# Designing a minibinder for the S1 domain of polyribonucleotide nucleotidyltransferase

A phenylalanine lies on a strand of the S1 motif domain of polyribonucleotide nucleotidyltransferase from Xanthomonas oryzae pv. oryzae, in a site that mixes hydrophobic and charged side chains. This domain is the target for an 83-residue minibinder.

Target sequence: GRIYEGKVAKIMDFGAFVTILPGKDGLVHVSQISSERVEKVGDKLKEGDLVRVKVLEVDKQGRIRLSIK

Starting binder: GMTVIVDMDPEEEGVYSRLAQVEFRGDILSIYLYRDEDDTYHVYLPDEDKGKSFAKTSFKTDKIVTITATIRPNSFSVTVEEQ

Predicted complex (target, then binder):
Amino acid sequence: GRIYEGKVAKIMDFGAFVTILPGKDGLVHVSQISSERVEKVGDKLKEGDLVRVKVLEVDKQGRIRLSIK
Amino acid sequence: GMTVIVDMDPEEEGVYSRLAQVEFRGDILSIYLYRDEDDTYHVYLPDEDKGKSFAKTSFKTDKIVTITATIRPNSFSVTVEEQ
């Protein structure tokens, strides 16, 4: 799991898409935002936020599972 | 209302995808798929304005499934059926 400083690009109820490098986005699922239960993604993250994220998985199409926890 | 039908093949899916994007009454609605670390698939139909999903469901599968989203003015559902 490499760590990046990423920028929150889009907020959804199930998580946030975060840009970690030019042209490379990943998803932080709501379960990966905090060790405690997160009721609303938008209470913890906002579009444009800089966040430290760890890469958990990269699939064959280059889609990236990210974690903030 | 409208009905959106998408087949999903678990051998072709990765961490996440946008299964479909449709327009309903001037709004753009998207159907998202997320595969978690336990290989459970989650389908979301988000209401981006309210930070909630209109409908969601989850399932495990090793077979192709048909995902059906039913979108009506005051009623939303998502169902999954193995082929």

All structures and binding changes here are computed, not measured, and reflect how a model rates each variant's interface. Each design mutates the parent sequence, meaning the best binder so far.

1. What does P73E do in a binder loop? Result: a large predicted loss. P73 has no steady contact with the target, yet the glutamate variant cannot be placed confidently. The contacts do not explain this, though proline may help the loop hold its shape.

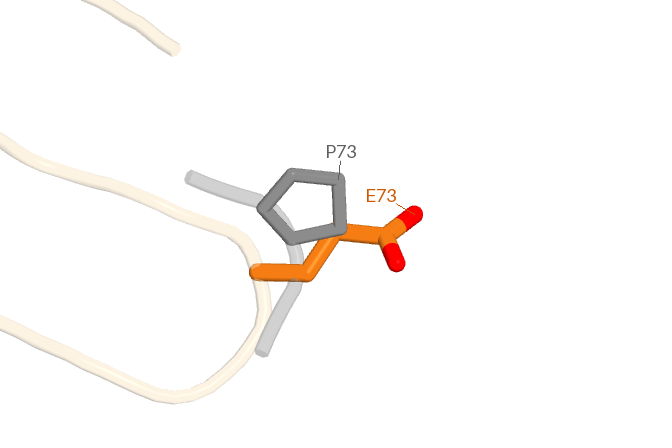
P73E is laid onto the earlier pose, with the old side chain gray and the new one orange; target residues, blue in other close-ups, are too distant to draw. Each close-up shows one of several predicted models, with close polar atoms joined by dashes; the text follows the consensus of the predictions, so the two can differ.

2. What happens when Y16F removes a hydroxyl from the binder's second strand? Result: the predicted loss is large. Y16 rests against target F17, L27 and R63 and makes a backbone hydrogen bond to R63. Phenylalanine could in principle do the same, but the model finds no reliable arrangement for this complex, leaving the cause unclear.

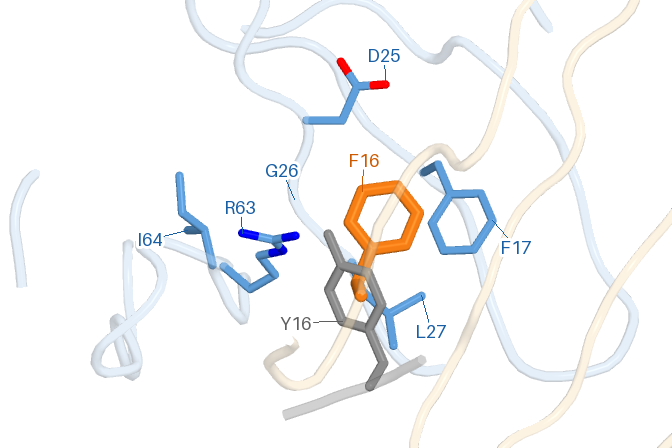
Y16F is shown with target F17, L27, R63 and their neighbours.

3. How do P46Y in the fourth strand and K52R in a loop fare together? Result: a large predicted gain, and both enter the parent sequence. Y46 keeps proline's packing against target M12 and F14 and adds a hydrogen bond to the backbone of target I11. Position 52 only grazes target D13 either way. Elsewhere, binder Y32 gains a hydrogen bond to target K10, binder D36 gains a backbone hydrogen bond to target R65, and binder E48 leaves target M12. The contacts point toward position 46, but this pair alone cannot assign credit.

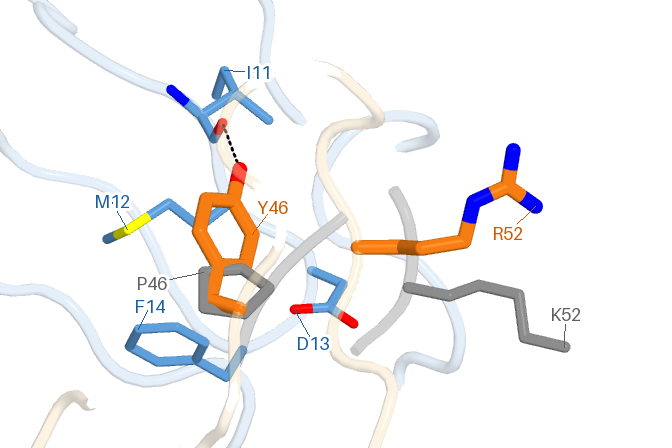
P46Y and K52R appear beside target I11, M12, D13 and F14.

4. What comes of enlarging a third-strand ring with Y32W? Result: a predicted gain, so W32 is carried forward. Tryptophan gives up tyrosine's hydrogen bond to target K10, keeps contact with target M12 and F14, and also reaches target F17. Its broader ring probably covers this hydrophobic patch better.

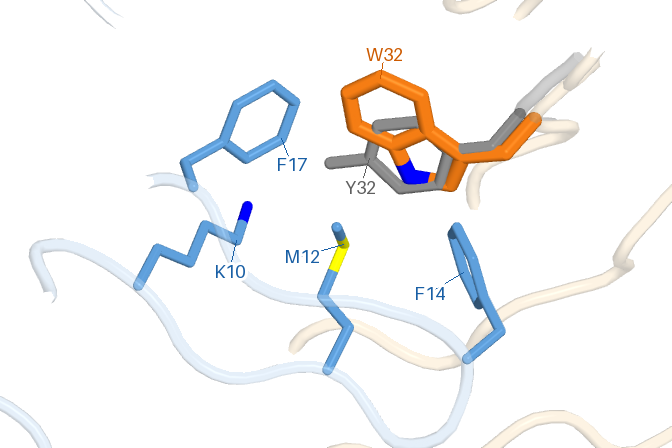
Y32W is shown with target K10, M12, F14 and F17.

5. How does the binder respond when Y16A trims a ring to a methyl group? Result: a large predicted loss. The complex no longer has a dependable pose. Alanine is probably too short to fill the space tyrosine occupies against target F17, L27 and R63.

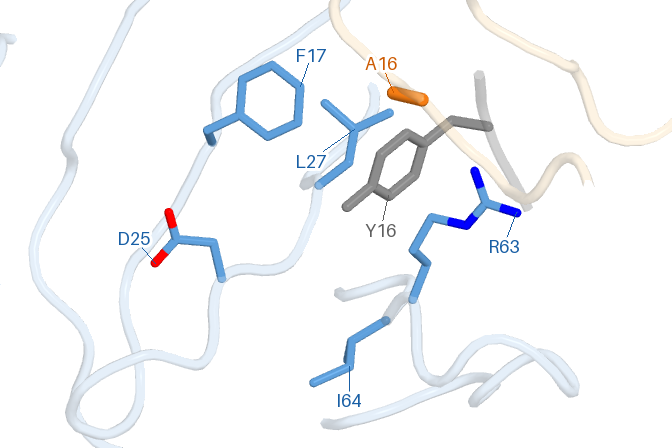
Y16A appears among target F17, D25, L27, R63 and I64.

6. What if Y16F comes with the loop mutation G14D? Result: essentially no predicted change, and the parent sequence stays. F16 retains tyrosine's contacts and also meets target G26, while binder Y34 gains packing against target R65. G14 only brushes target D59 and R63, whereas D14 puts a negative charge near that of D59. The hydroxyl at position 16 is thus dispensable in this setting, although the two mutations could be offsetting each other.

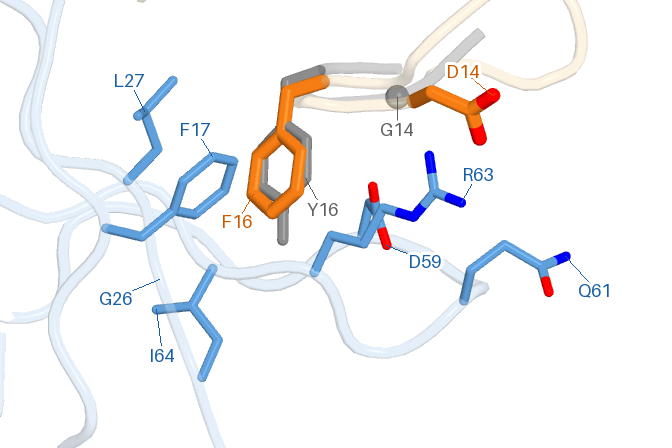
G14D and Y16F are shown with target residues including F17, L27, D59 and R63.

7. Does restoring the loop lysine with R52K matter? Result: predicted binding is about level, and R52 stays. Both side chains are positive and make only glancing contact with target D13. This suggests that P46Y supplies the gain in design 3.

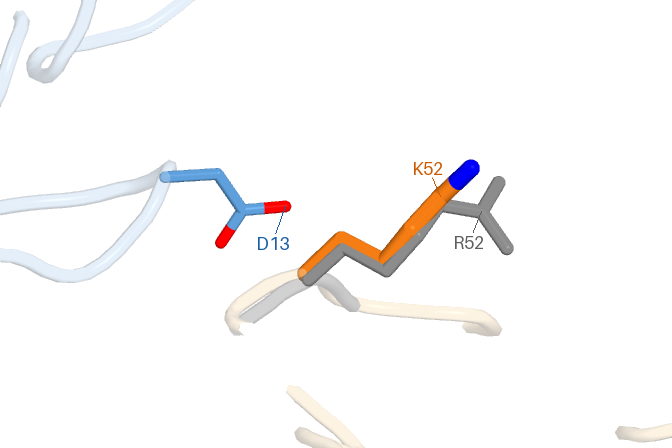
R52K appears next to target D13.

8. What does Y16F do alongside V15M in the adjoining loop? Result: the pair brings a large predicted loss. V15 lies against target E57, D59 and R65, and methionine extends this to target V58, R63 and I64. F16 keeps the ring's contacts and also touches I64, but binder R35 loses its salt bridge to target E57. The longer methionine may disturb this charged region, though neither mutation can be blamed alone. Touching more residues need not mean fitting better.

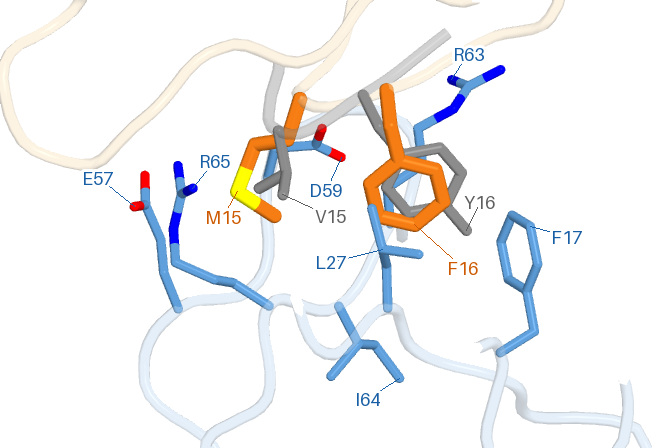
V15M and Y16F are shown with target residues including F17, E57, D59 and R65.

9. What follows when D36Q removes a charge from the third strand? Result: no appreciable predicted change, so D36 remains. Aspartate and glutamine both only skim target R65, which suggests that the charge contributes little here.

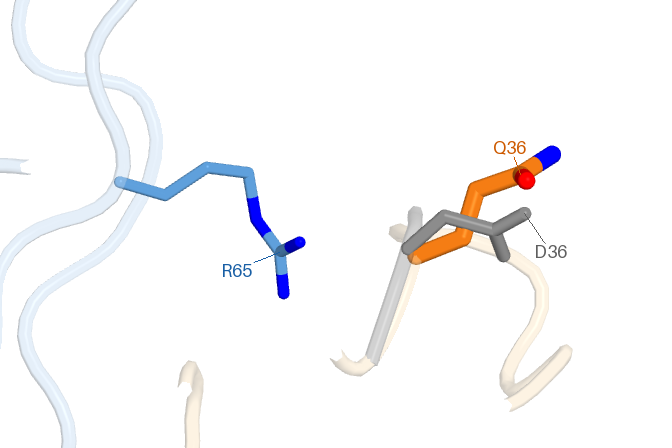
D36Q appears beside target R65.

10. How does Y34M, replacing a third-strand ring with a flexible chain, turn out? Result: a large predicted loss. Y34 packs against target L27 and H29 and hydrogen bonds to target R65. Methionine keeps that packing and reaches target F14 but lacks the hydrogen bond. Binder D36 gains a salt bridge to R65, and binder R35 is no longer near that like charge, yet these shifts apparently cannot replace a flat ring with a polar tip.

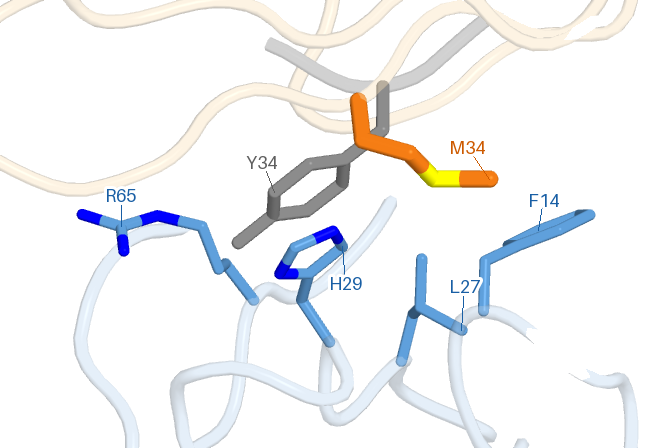
Y34M is shown with target F14, L27, H29 and R65.

11. What is the effect of combining Y16G with R52N? Result: the predicted loss is large. The model cannot settle on a placement for the binder. Glycine removes the ring facing target F17, L27 and R63 and may loosen the strand. That seems a likelier cause than altering the faint contact between binder R52 and target D13, but the effects are not separated.

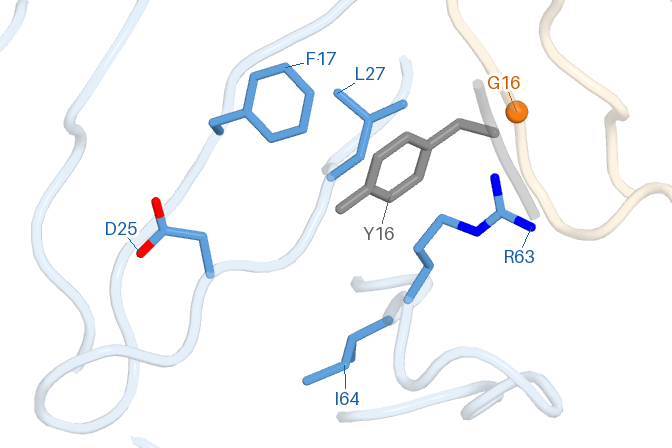
Y16G is overlaid on the earlier pose, near target F17, L27 and R63.

12. What about a polar side chain in the second strand, with Y16Q? Result: a large predicted loss. Again no trustworthy pose emerges. Glutamine has more reach than alanine, so the surface around target F17 and L27 appears to call for an aromatic face as well as length.

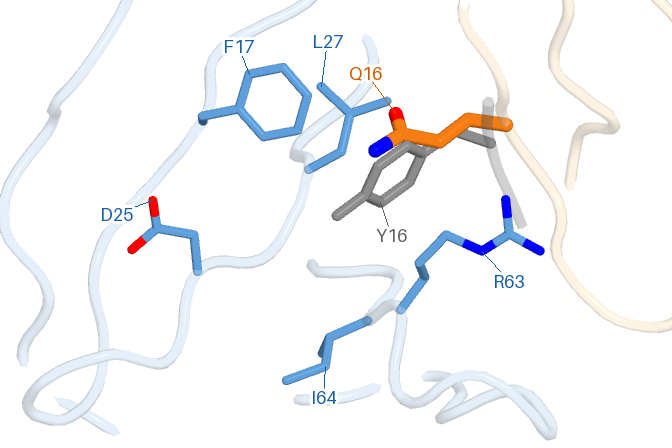
Y16Q is overlaid on the earlier pose, with target F17, D25, L27, R63 and I64.

13. How do D36Y and R52N behave as a pair? Result: together they give a large predicted loss. Y36 trades slight contact with target R65 for packing and a hydrogen bond with target H29, while binder E37 loses its hydrogen bond to target Q32. N52, like arginine, hardly meets target D13. The new ring may displace the neighbouring loop, but R52N is never tested alone and could share the blame.

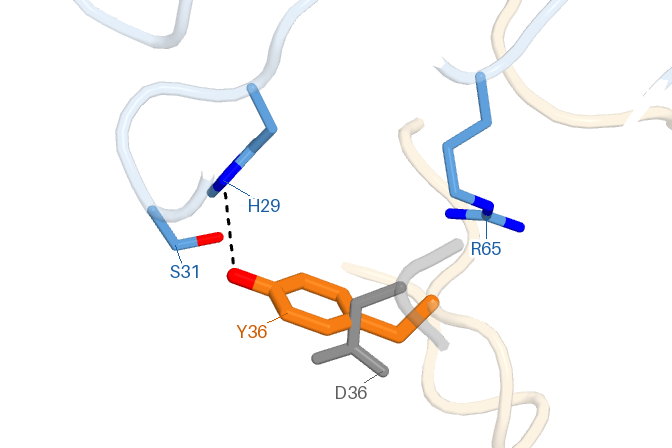
D36Y appears with target H29, S31 and R65.

14. What does S53N, exchanging one polar loop residue for another, do? Result: a large predicted loss. Serine makes both backbone and side-chain hydrogen bonds to target D13. Asparagine keeps the backbone bond but otherwise just leans against D13. Its extra bulk or different bonding geometry may suit this close approach poorly.

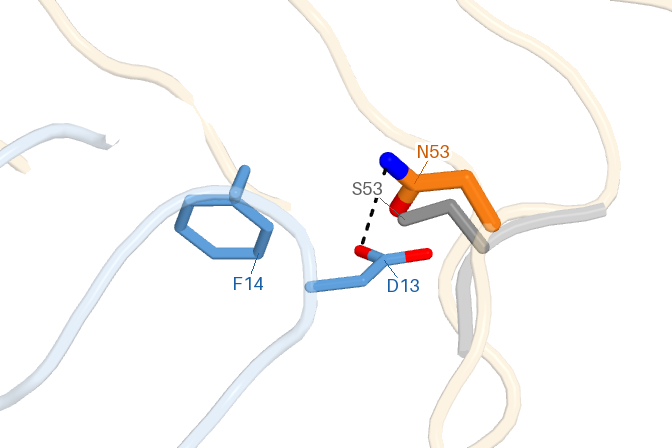
S53N is shown beside target D13 and F14.

15. What happens when Y34F keeps the ring and removes the hydroxyl? Result: a predicted loss. F34 packs against target L27, H29 and R65 but cannot hydrogen bond to R65. Binder R35 also loses its backbone hydrogen bond to that arginine, although binder E37 gains a salt bridge to it. The loss is milder than with methionine, suggesting that ring and hydroxyl both contribute.

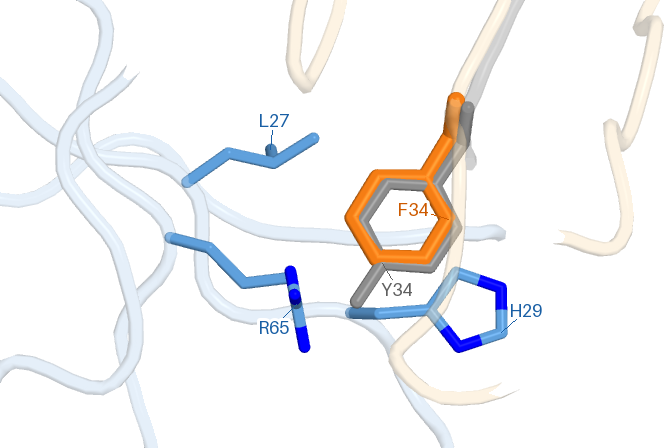
Y34F appears with target L27, H29 and R65.

16. How does shrinking a fourth-strand side chain with Y46A fare? Result: a predicted gain, and A46 joins the parent sequence. Tyrosine packs against target M12 and F14, whereas alanine scarcely reaches M12. Binder E48 gains a backbone hydrogen bond to target K10, and the backbones of binder G51 and target D13 now pair. Meanwhile, binder W32 leaves M12 and binder S53 loses its side-chain bond to D13, so that bond alone may not explain design 14. One reading is that both tyrosine and alanine relieve proline's constraint on the strand, and alanine also lets the following loop settle closer.

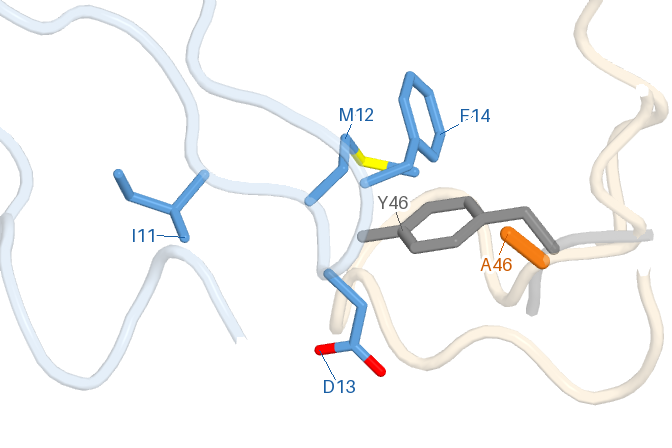
Y46A is shown with target I11, M12, D13 and F14.

17. What comes of S17A in the second strand together with W32Y? Result: the combination gives a predicted loss. Position 17 stays at the fringe of target R63. Y32 touches target F14 and F17, as tryptophan does, and adds target M12, while binder S53 regains its bond to target D13. These contacts do not explain the loss. It agrees with the preference for tryptophan in design 4, though S17A may contribute.

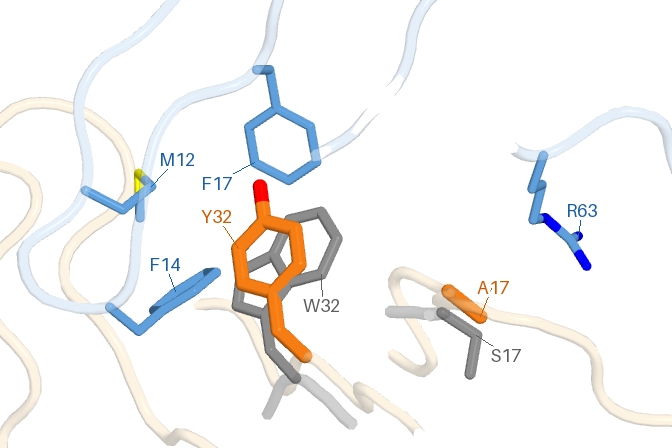
S17A and W32Y appear with target M12, F14, F17 and R63.

18. What if Y34W accompanies E48K, a charge reversal in a loop? Result: a large predicted loss. W34 still lies against target L27 and H29 but lacks the hydrogen bond to target R65, and binder D36 loses its backbone bond there too. K48 keeps a backbone bond to target K10, and binder D49 adds one, but the salt bridge to K10 is gone. Each mutation removes a polar interaction, so either or both could be responsible.

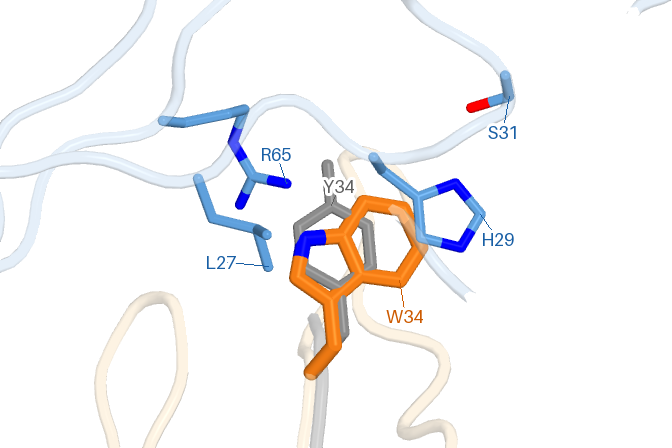
Y34W is shown with target L27, H29, S31 and R65.

The best overall is design 16, which differs from the start by Y32W, P46A and K52R. It shows a large predicted gain over the starting binder and has a confidently modelled interface.

Final binder: GMTVIVDMDPEEEGVYSRLAQVEFRGDILSIWLYRDEDDTYHVYLADEDKGRSFAKTSFKTDKIVTITATIRPNSFSVTVEEQ

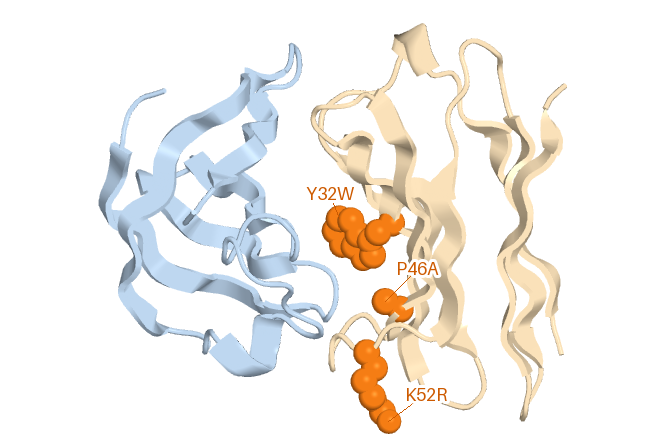
The final complex shows the target in pale blue and the binder in pale orange, with side chains that differ from the start as orange spheres.

The predictions favor an aromatic core at binder positions 16, 32 and 34. Position 16 needs a ring against target F17, L27 and R63, with tyrosine more dependable than phenylalanine. Position 32 does best with tryptophan over target F14 and F17. Position 34 prefers tyrosine, which covers target L27 and H29 while hydrogen bonding to target R65. Binder Y44 also meets target F14 and H29, though it is never varied.

Around this core, the predictions favor alanine at 46 and serine at 53, with the loop between them making backbone hydrogen bonds to target K10 and D13. The best design also keeps binder V15 and the salt bridges from binder R35 to target E57 and binder E48 to target K10, although none is tested in isolation. Lysine at 52 and glutamine at 36 are tolerated. The changes to avoid are removing the ring at 16, replacing tyrosine at 34, and introducing S53N or P73E, with caution also due for V15M, D36Y, E48K and R52N, which appear only in pairs with large predicted losses.